A phenylalanine on a loop marks the binding site of this target, a gammaproteobacterial oxidoreductase probably involved in sulfite reduction. The starting design is a helical minibinder of 81 residues.

Target sequence: MQNLINDSEVLQNDWAIIDSVDALQSASGKVIVTTDLLEDAKANSDLTVGILLNGDADLEELKDEIGNATIVAINFPAFADGRGYSLARLLKERYDYQGEIRAIGDVLIDQLHFMKRCGFDTYLLKEGLVAEEALNYFKTFSDPYQLAYDEKQPLFRRRA

Starting binder: MRKELYNFVLEGYEKYLDDPEKAREFAIEFAQKAIEVSEKEGLDDFLEQAEDMLDQFENNDFDPEINFIVMIIYAQRLLNQ

Predicted complex (target, then binder):
């Protein structure tokens, strides 16, 4: 079972990930679908439709669909794939996206601080991760540390 | 080899974070070294991810902050194998 969290608590996951025509045909309720399934999913007025993006997504091509979606999930197919961070940052900065941005796929504890800074709101943790441990680790690194003059901030965070 | 790769990325971060052209050149070199290390140590998943990093660094827009974090995460996890 995969645990869904935000920056403070475990969440109920009401959304199903749909990446095939067969799965879409039997789906109900809230679905997050790959972009090739968007037209078919929207044709079913009984579904609430979110968008699943992979790292090669073209946000300009999808801007109308994104603007109508209350959730966008971004897939991390591997822990060293950086494209998902760029997509989230673009959604927030260029497209002023107001919905939920969710990280899915290869989502591990050491990515969570940076994902939050890129604009992610929720995190579907990789199978096998304990949600309470992820939350404790995440909260510890988000605690306000005031750095003395001689101390360094985390590597991915810089202030002049 | 793993520790050396980790120290390499930390040094690159210090030198090149604010120099996007040199940061991209550094990241390509990092990915090439990561391929060598992961091949020699038989770490197939790390090898595949290093090859993907190289392709992305060569062919996509380059953001130094994002890509240094990606490289640091890679090096840290490799060190802990």
């Amino acid at each position: 079972m995969q645990n869904l969290i935000n920056d403070s608590e475990v969440l109920q996951n009401d959304w199903a990930i749909i990446d095939s025509v067969d799965a879409l045909q039997s789906a109900s309720g809230k679905v997050i679908v790959t972009t090739d399934l968007l037209e078919d999913a929207k044709a079913n007025s009984d579904l609430t439709v979110g968008i699943l993006l992979n790292g090669d997504a073209d946000l300009e091509e999808l801007k109308d669909e994104i603007g109508n979606a209350t959730i966008v999930a971004i897939n991390f197919p591997a822990f060293a794939d950086g494209r998902g961070y760029s997509l989230a940052r673009l959604l927030k900065e260029r497209y002023d996206y107001q919905g939920e941005i969710r990280a899915i796929g290869d989502v591990l504890i050491d990515q969570l601080h940076f994902m939050k800074r890129c604009g992610f709101d929720t995190y579907l943790l990789k199978e096998g991760l304990v949600a309470e441990e992820a939350l404790n680790y995440f909260k510890t690194f988000s605690d306000p540390y005031q750095l003395a003059y001689d101390e360094k901030q985390p590597l991915f965070r810089r202030r002049a | 080899m793993r520790k050396e790769l980790y120290n390499f990325v930390l040094e690159g971060y210090e030198k090149y974070l604010d120099d996007p052209e040199k940061a991209r050149e550094f990241a390509i070199e990092f990915a090439q070294k990561a391929i060598e290390v992961s091949e020699k140590e038989g770490l197939d998943d790390f090898l595949e991810q290093a090859e993907d990093m190289l392709d992305q660094f060569e062919n996509n827009d380059f953001d130094p902050e994002i890509n240094f974090i990606v490289m640091i995460i890679y090096a840290q996890r490799l060190l802990n194998q």

Every structure and effect described here is computed, not measured. Binder helix 3 follows the target loop around that phenylalanine, Phe79, and its neighbours Ala80 and Asp81. Helix 4 covers target Tyr85 and Phe114, flanked by salt bridges to target Arg89 and Asp110.

## Ile72Gln

The Ile72Gln variant's predicted affinity probably stays level with the starting design. On helix 4, isoleucine has no steady partner, whereas glutamine reaches target Leu155 and Phe156. Binder Glu65 meanwhile leaves target Phe114. The exchange brings no evident gain, and Ile72 stays.

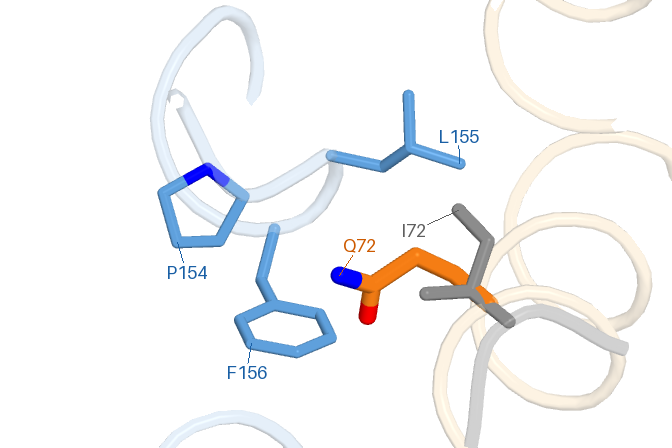
Ile72Gln, with the old side chain gray, the new one orange, and target Pro154, Leu155 and Phe156 blue. Here and below, any dashes link polar atoms that lie close in one sampled model; only those that persist from model to model count as bonds in the text.

## Asp52Leu

Helix 3 receives Asp52Leu, and the computed outcome is a large improvement in binding. Aspartate makes no lasting contact, while leucine rests against target Asp81. The pose shifts, and binder Gln56 gains a hydrogen bond to the backbone of target Gly82. Removing a negative charge near Asp81 plausibly helps, as may the added packing. The edit is carried forward.

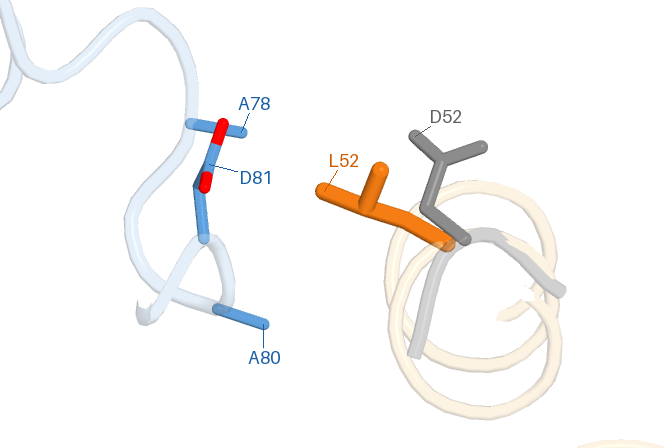
Asp52Leu near target Ala78, Ala80 and Asp81, with the old binder laid onto the new pose.

## Leu10Glu

The sequence containing Leu10Glu is predicted to bind about as tightly as the best design so far. This helix 1 leucine has no consistent contact, and glutamate only grazes target Arg157, apparently too lightly for the opposite charges to matter. Leu10 remains.

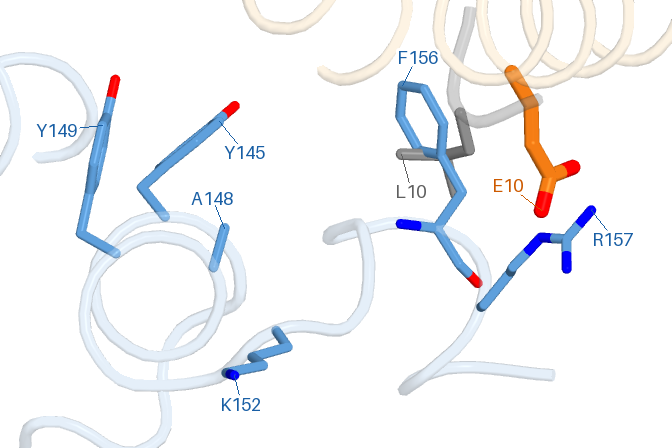
Leu10Glu with target residues including Tyr145, Lys152 and Arg157.

## Asn60Ser

With Asn60Ser, the modelled binder may well bind just as before. Both polar side chains merely brush target Arg83 from a binder loop, suggesting that the position contributes little. The edit is set aside.

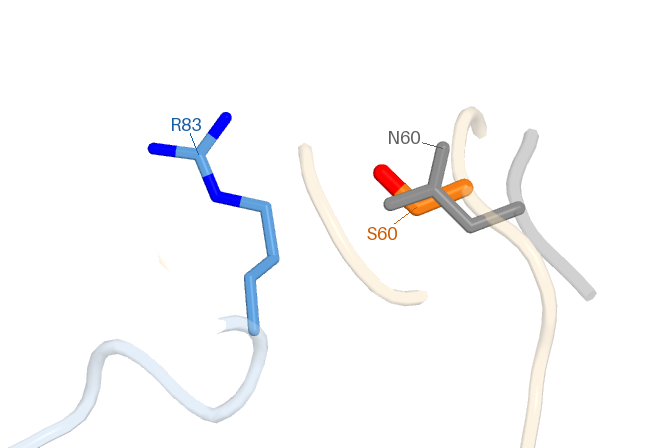
Asn60Ser beside target Arg83.

## Val70Phe

Val70Phe is computed to be strongly affinity-reducing. Valine on helix 4 nestles against target Ala80 and Tyr85. With phenylalanine the binder cannot be placed reliably, so its contacts are unknown. The likely explanation is that an aromatic ring overfills a space suited to valine. Val70 stays.

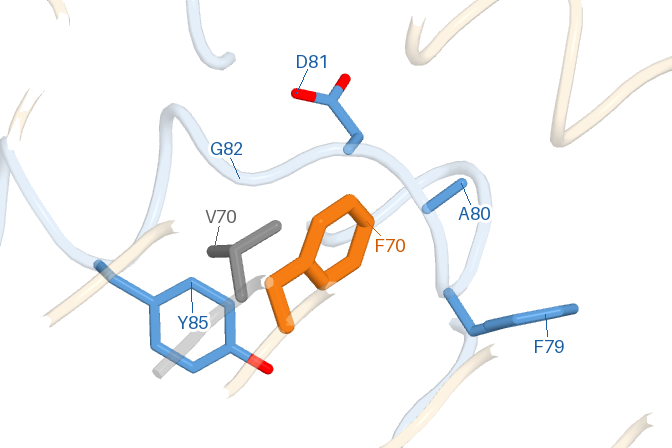
Val70Phe with target Phe79, Ala80, Asp81, Gly82 and Tyr85.

## Gln49Asn

Modelled here is Gln49Asn, which appears to enhance binding. In the best design so far, this helix 3 glutamine lies against target Phe79 and Ala80 but hydrogen-bonds only to the Ala80 backbone. Asparagine keeps those contacts and recovers the Phe79 backbone bond present in the starting design. The shorter amide seems to suit the shifted pose, and it is adopted.

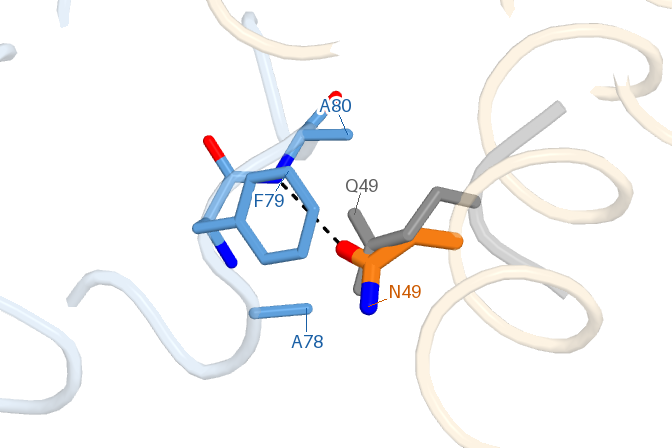
Gln49Asn beside target Ala78, Phe79 and Ala80.

## Leu52Asp and Gln56Glu

With Leu52Asp and Gln56Glu together, predicted affinity probably sinks far below the best design so far. Position 52 loses its contact with target Asp81. Position 56 gives up hydrogen bonds to Asp81 and the Gly82 backbone, instead placing a negative charge beside Asp81. Binder Glu65 also leaves target Phe114. Repulsion is a reasonable inference, although Gln56Glu's share is not isolated. Neither edit is kept.

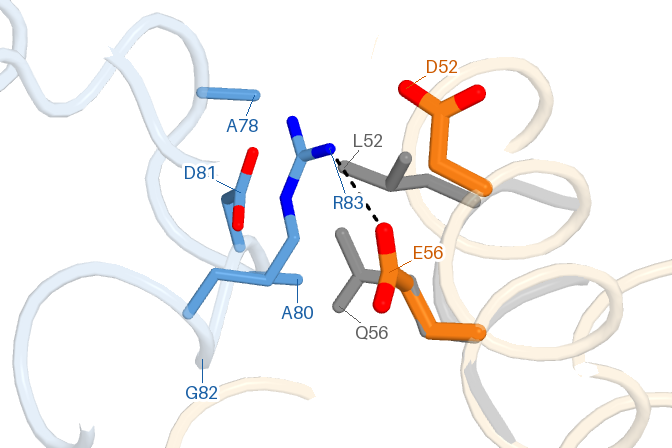
Leu52Asp and Gln56Glu around target Ala80, Asp81, Gly82 and Arg83.

## Asn49Met

The binder receives Asn49Met, and predicted binding declines. Methionine lies along target Ala78, Phe79 and Ala80 but cannot reproduce the amide's hydrogen bonds to their backbone. New contacts from binder Tyr6 to target Ala148 and binder Gln76 to target Leu155 apparently do not compensate. Asn49 stays.

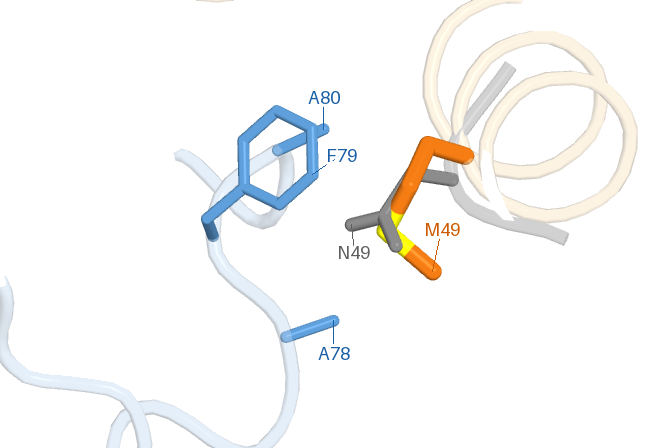
Asn49Met alongside target Ala78, Phe79 and Ala80.

## Leu52Trp and Ile66Val

The sequence containing Leu52Trp and Ile66Val is expected to bind far more loosely. Tryptophan spreads beyond target Asp81 to Ala80 and Arg83. On helix 4, the smaller valine keeps target Tyr85 and Ser86 and gains Gly82, but loses Arg89 and Phe114. The pose shifts, breaking hydrogen bonds from binder Asn49 to target Phe79 and binder Gln56 to target Asp81. Excess bulk at 52, lost reach at 66, or both could be responsible. The pair is dropped.

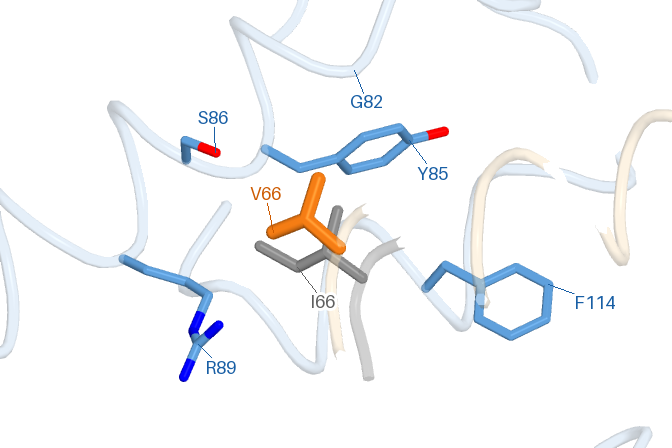
Ile66Val among target Gly82, Tyr85, Ser86, Arg89 and Phe114.

## Leu10Gln and Gln76Lys

With Leu10Gln and Gln76Lys, predicted binding may well remain as it was. Position 10 trades contact with target Lys152 for packing and a backbone hydrogen bond at Ala148. Lysine at 76, like glutamine, only skims target Leu147. Other contacts form nearby without evident benefit, so neither edit is retained.

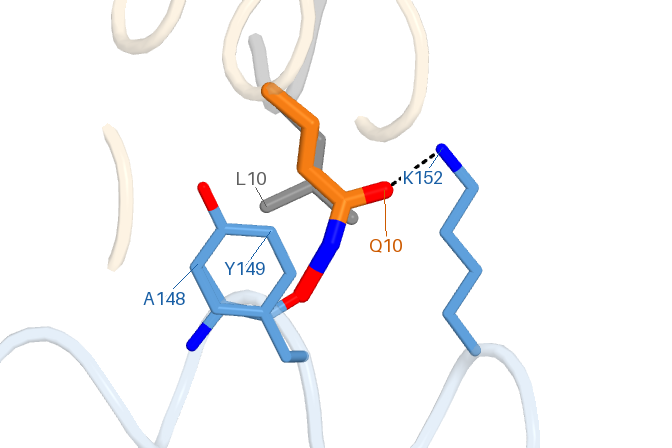
Leu10Gln near target Ala148, Tyr149 and Lys152.

## Gln56Asn

Gln56Asn is computed to be roughly affinity-neutral. Asparagine preserves the hydrogen bond to target Asp81 and the contact with Arg83, but not the bond to the Gly82 backbone, which therefore looks dispensable. Gln56 is unchanged.

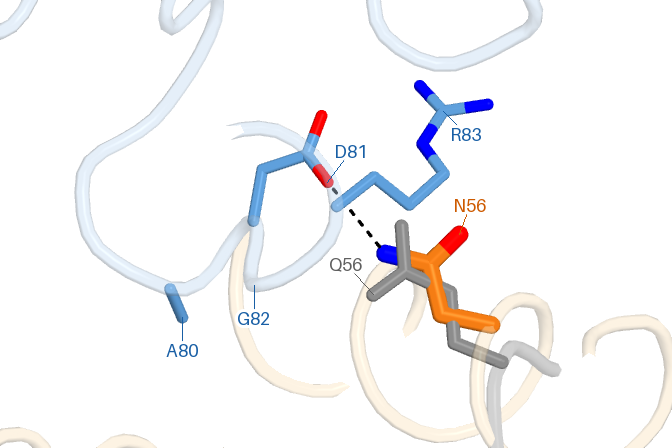
Gln56Asn with target Ala80, Asp81, Gly82 and Arg83.

## Gln56Leu and Ile69Val

Modelled together, Gln56Leu and Ile69Val appear to strengthen binding. Leucine surrenders glutamine's hydrogen bonds yet still lies against target Asp81 and Arg83. Valine on helix 4 keeps target Phe114 while releasing Pro144 and Tyr145. Leucine may cost less to remove from water than an amide, but the contacts do not explain the gain, and neither edit can be credited alone. Both are carried forward.

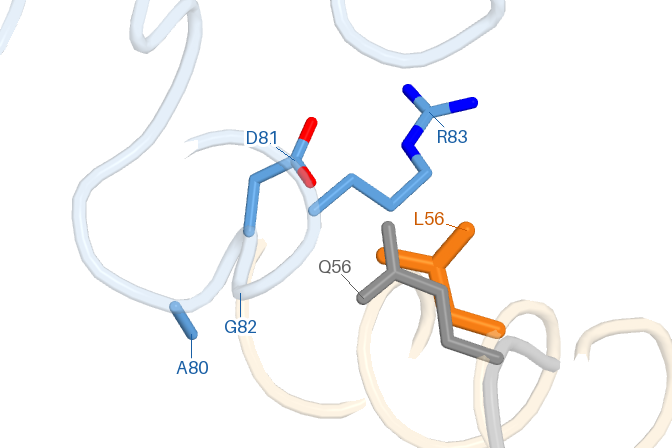
Gln56Leu beside target Ala80, Asp81, Gly82 and Arg83.

## Tyr6Arg

The Tyr6Arg variant's computed affinity probably matches the best design so far. Tyrosine on helix 1 lacks a stable partner, while arginine meets target Lys152, a like charge. Binder Asn7 also reaches Lys152, and binder Leu10 and Tyr13 meet target Tyr145. Added contact in this region again seems to count for little, and Tyr6 stays.

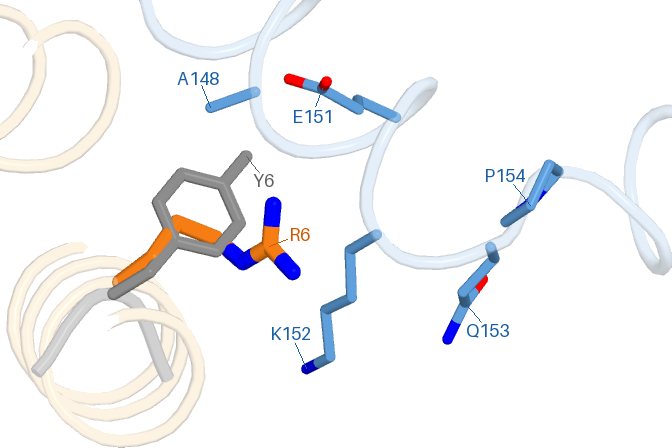
Tyr6Arg with target residues including Ala148, Glu151 and Lys152.

## Glu65Trp and Ile66Leu

Helix 4 receives Glu65Trp and Ile66Leu, and the predicted outcome is weaker binding. Tryptophan exchanges the salt bridge to target Arg89 for contact with Phe114 and Arg117. Leucine keeps isoleucine's partners, though its different branching may fit them less well. The lost charge, added bulk and altered shape cannot be separated here. Neither edit is kept.

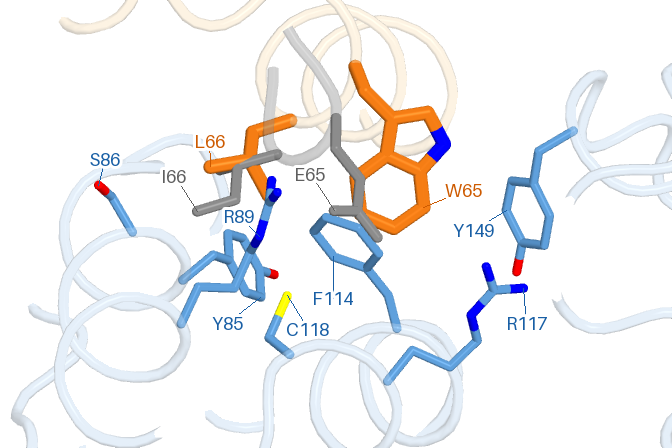
Glu65Trp and Ile66Leu among target Tyr85, Ser86, Arg89, Phe114 and Arg117.

## Asn49Ile and Ile72Glu

The sequence containing Asn49Ile and Ile72Glu is predicted to bind less tightly. Isoleucine at 49 touches target Phe79 without asparagine's backbone hydrogen bonds, and binder Phe46 and Leu52 lose their hold on the same loop. Position 72, previously unengaged, reaches target Pro154 and Phe156. The parallel with Asn49Met points to the missing amide, though the glutamate may contribute. Both edits are discarded.

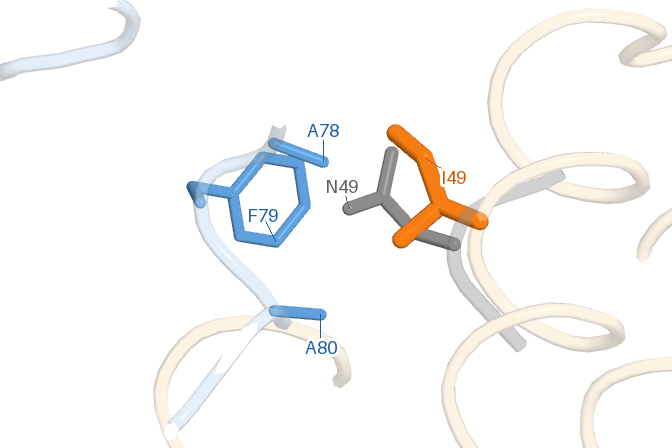
Asn49Ile near target Ala78, Phe79 and Ala80.

## Glu65Val

With Glu65Val, the modelled binder may well hold the target as avidly as before. The salt bridge to target Arg89 gives way to glancing contacts with Arg89, Phe114 and Leu155. The pose shifts, bringing binder Phe62 against target Arg83 and Ser86. The bridge thus seems replaceable, and its loss alone is unlikely to explain the decline with Glu65Trp and Ile66Leu. Glu65 stays.

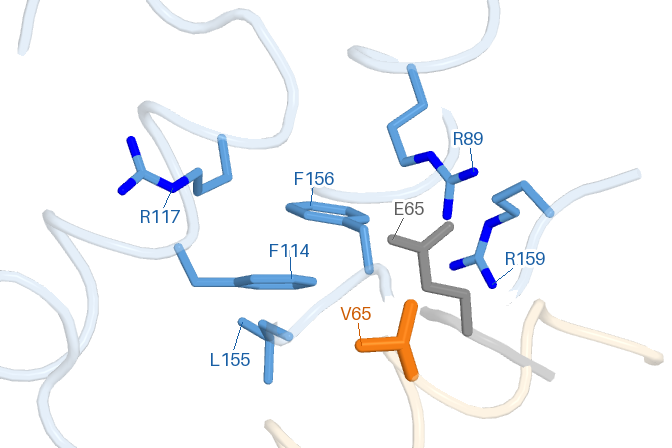
Glu65Val with target residues including Arg89, Phe114 and Leu155.

## What the target wants

The best design overall carries Gln49Asn, Asp52Leu, Gln56Leu and Ile69Val. It has a confidently modelled interface and is predicted to bind far better than the start.

Final binder: MRKELYNFVLEGYEKYLDDPEKAREFAIEFAQKAIEVSEKEGLDDFLENAELMLDLFENNDFDPEINFVVMIIYAQRLLNQ

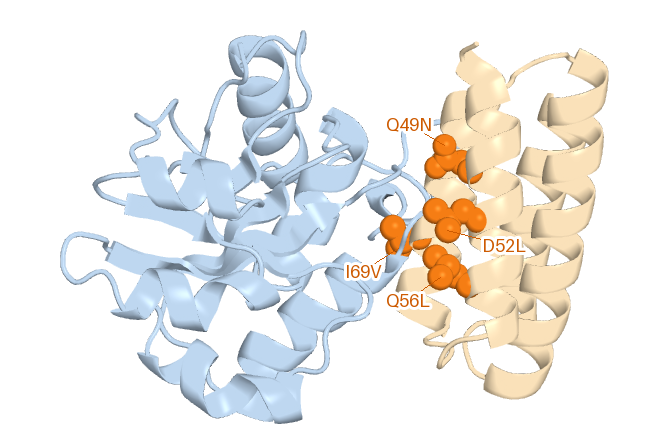
The final complex, with the target pale blue, the binder pale orange and the side chains that differ from the start as orange spheres.

On binder helix 3, the predictions favor a short amide at 49 that hydrogen-bonds to the backbone of target Phe79 and Ala80. They also favor medium-sized, uncharged side chains beside target Asp81: leucine at 52, and leucine at 56 when paired with valine at 69.

On helix 4, they favor keeping a compact valine at 70 against target Ala80 and Tyr85, and probably isoleucine at 66, spanning target Tyr85 and Phe114. Binder Phe46, Tyr74 and Arg77 surround target Phe79, while salt bridges join binder Asp63 to target Arg89 and binder Arg77 to target Asp110, although no variant tests these positions.

The predictions argue against acidic residues near target Asp81, hydrophobic replacements at 49, and a large ring at 70 or possibly 52. Extra contacts with the target's C-terminal stretch bring no predicted benefit.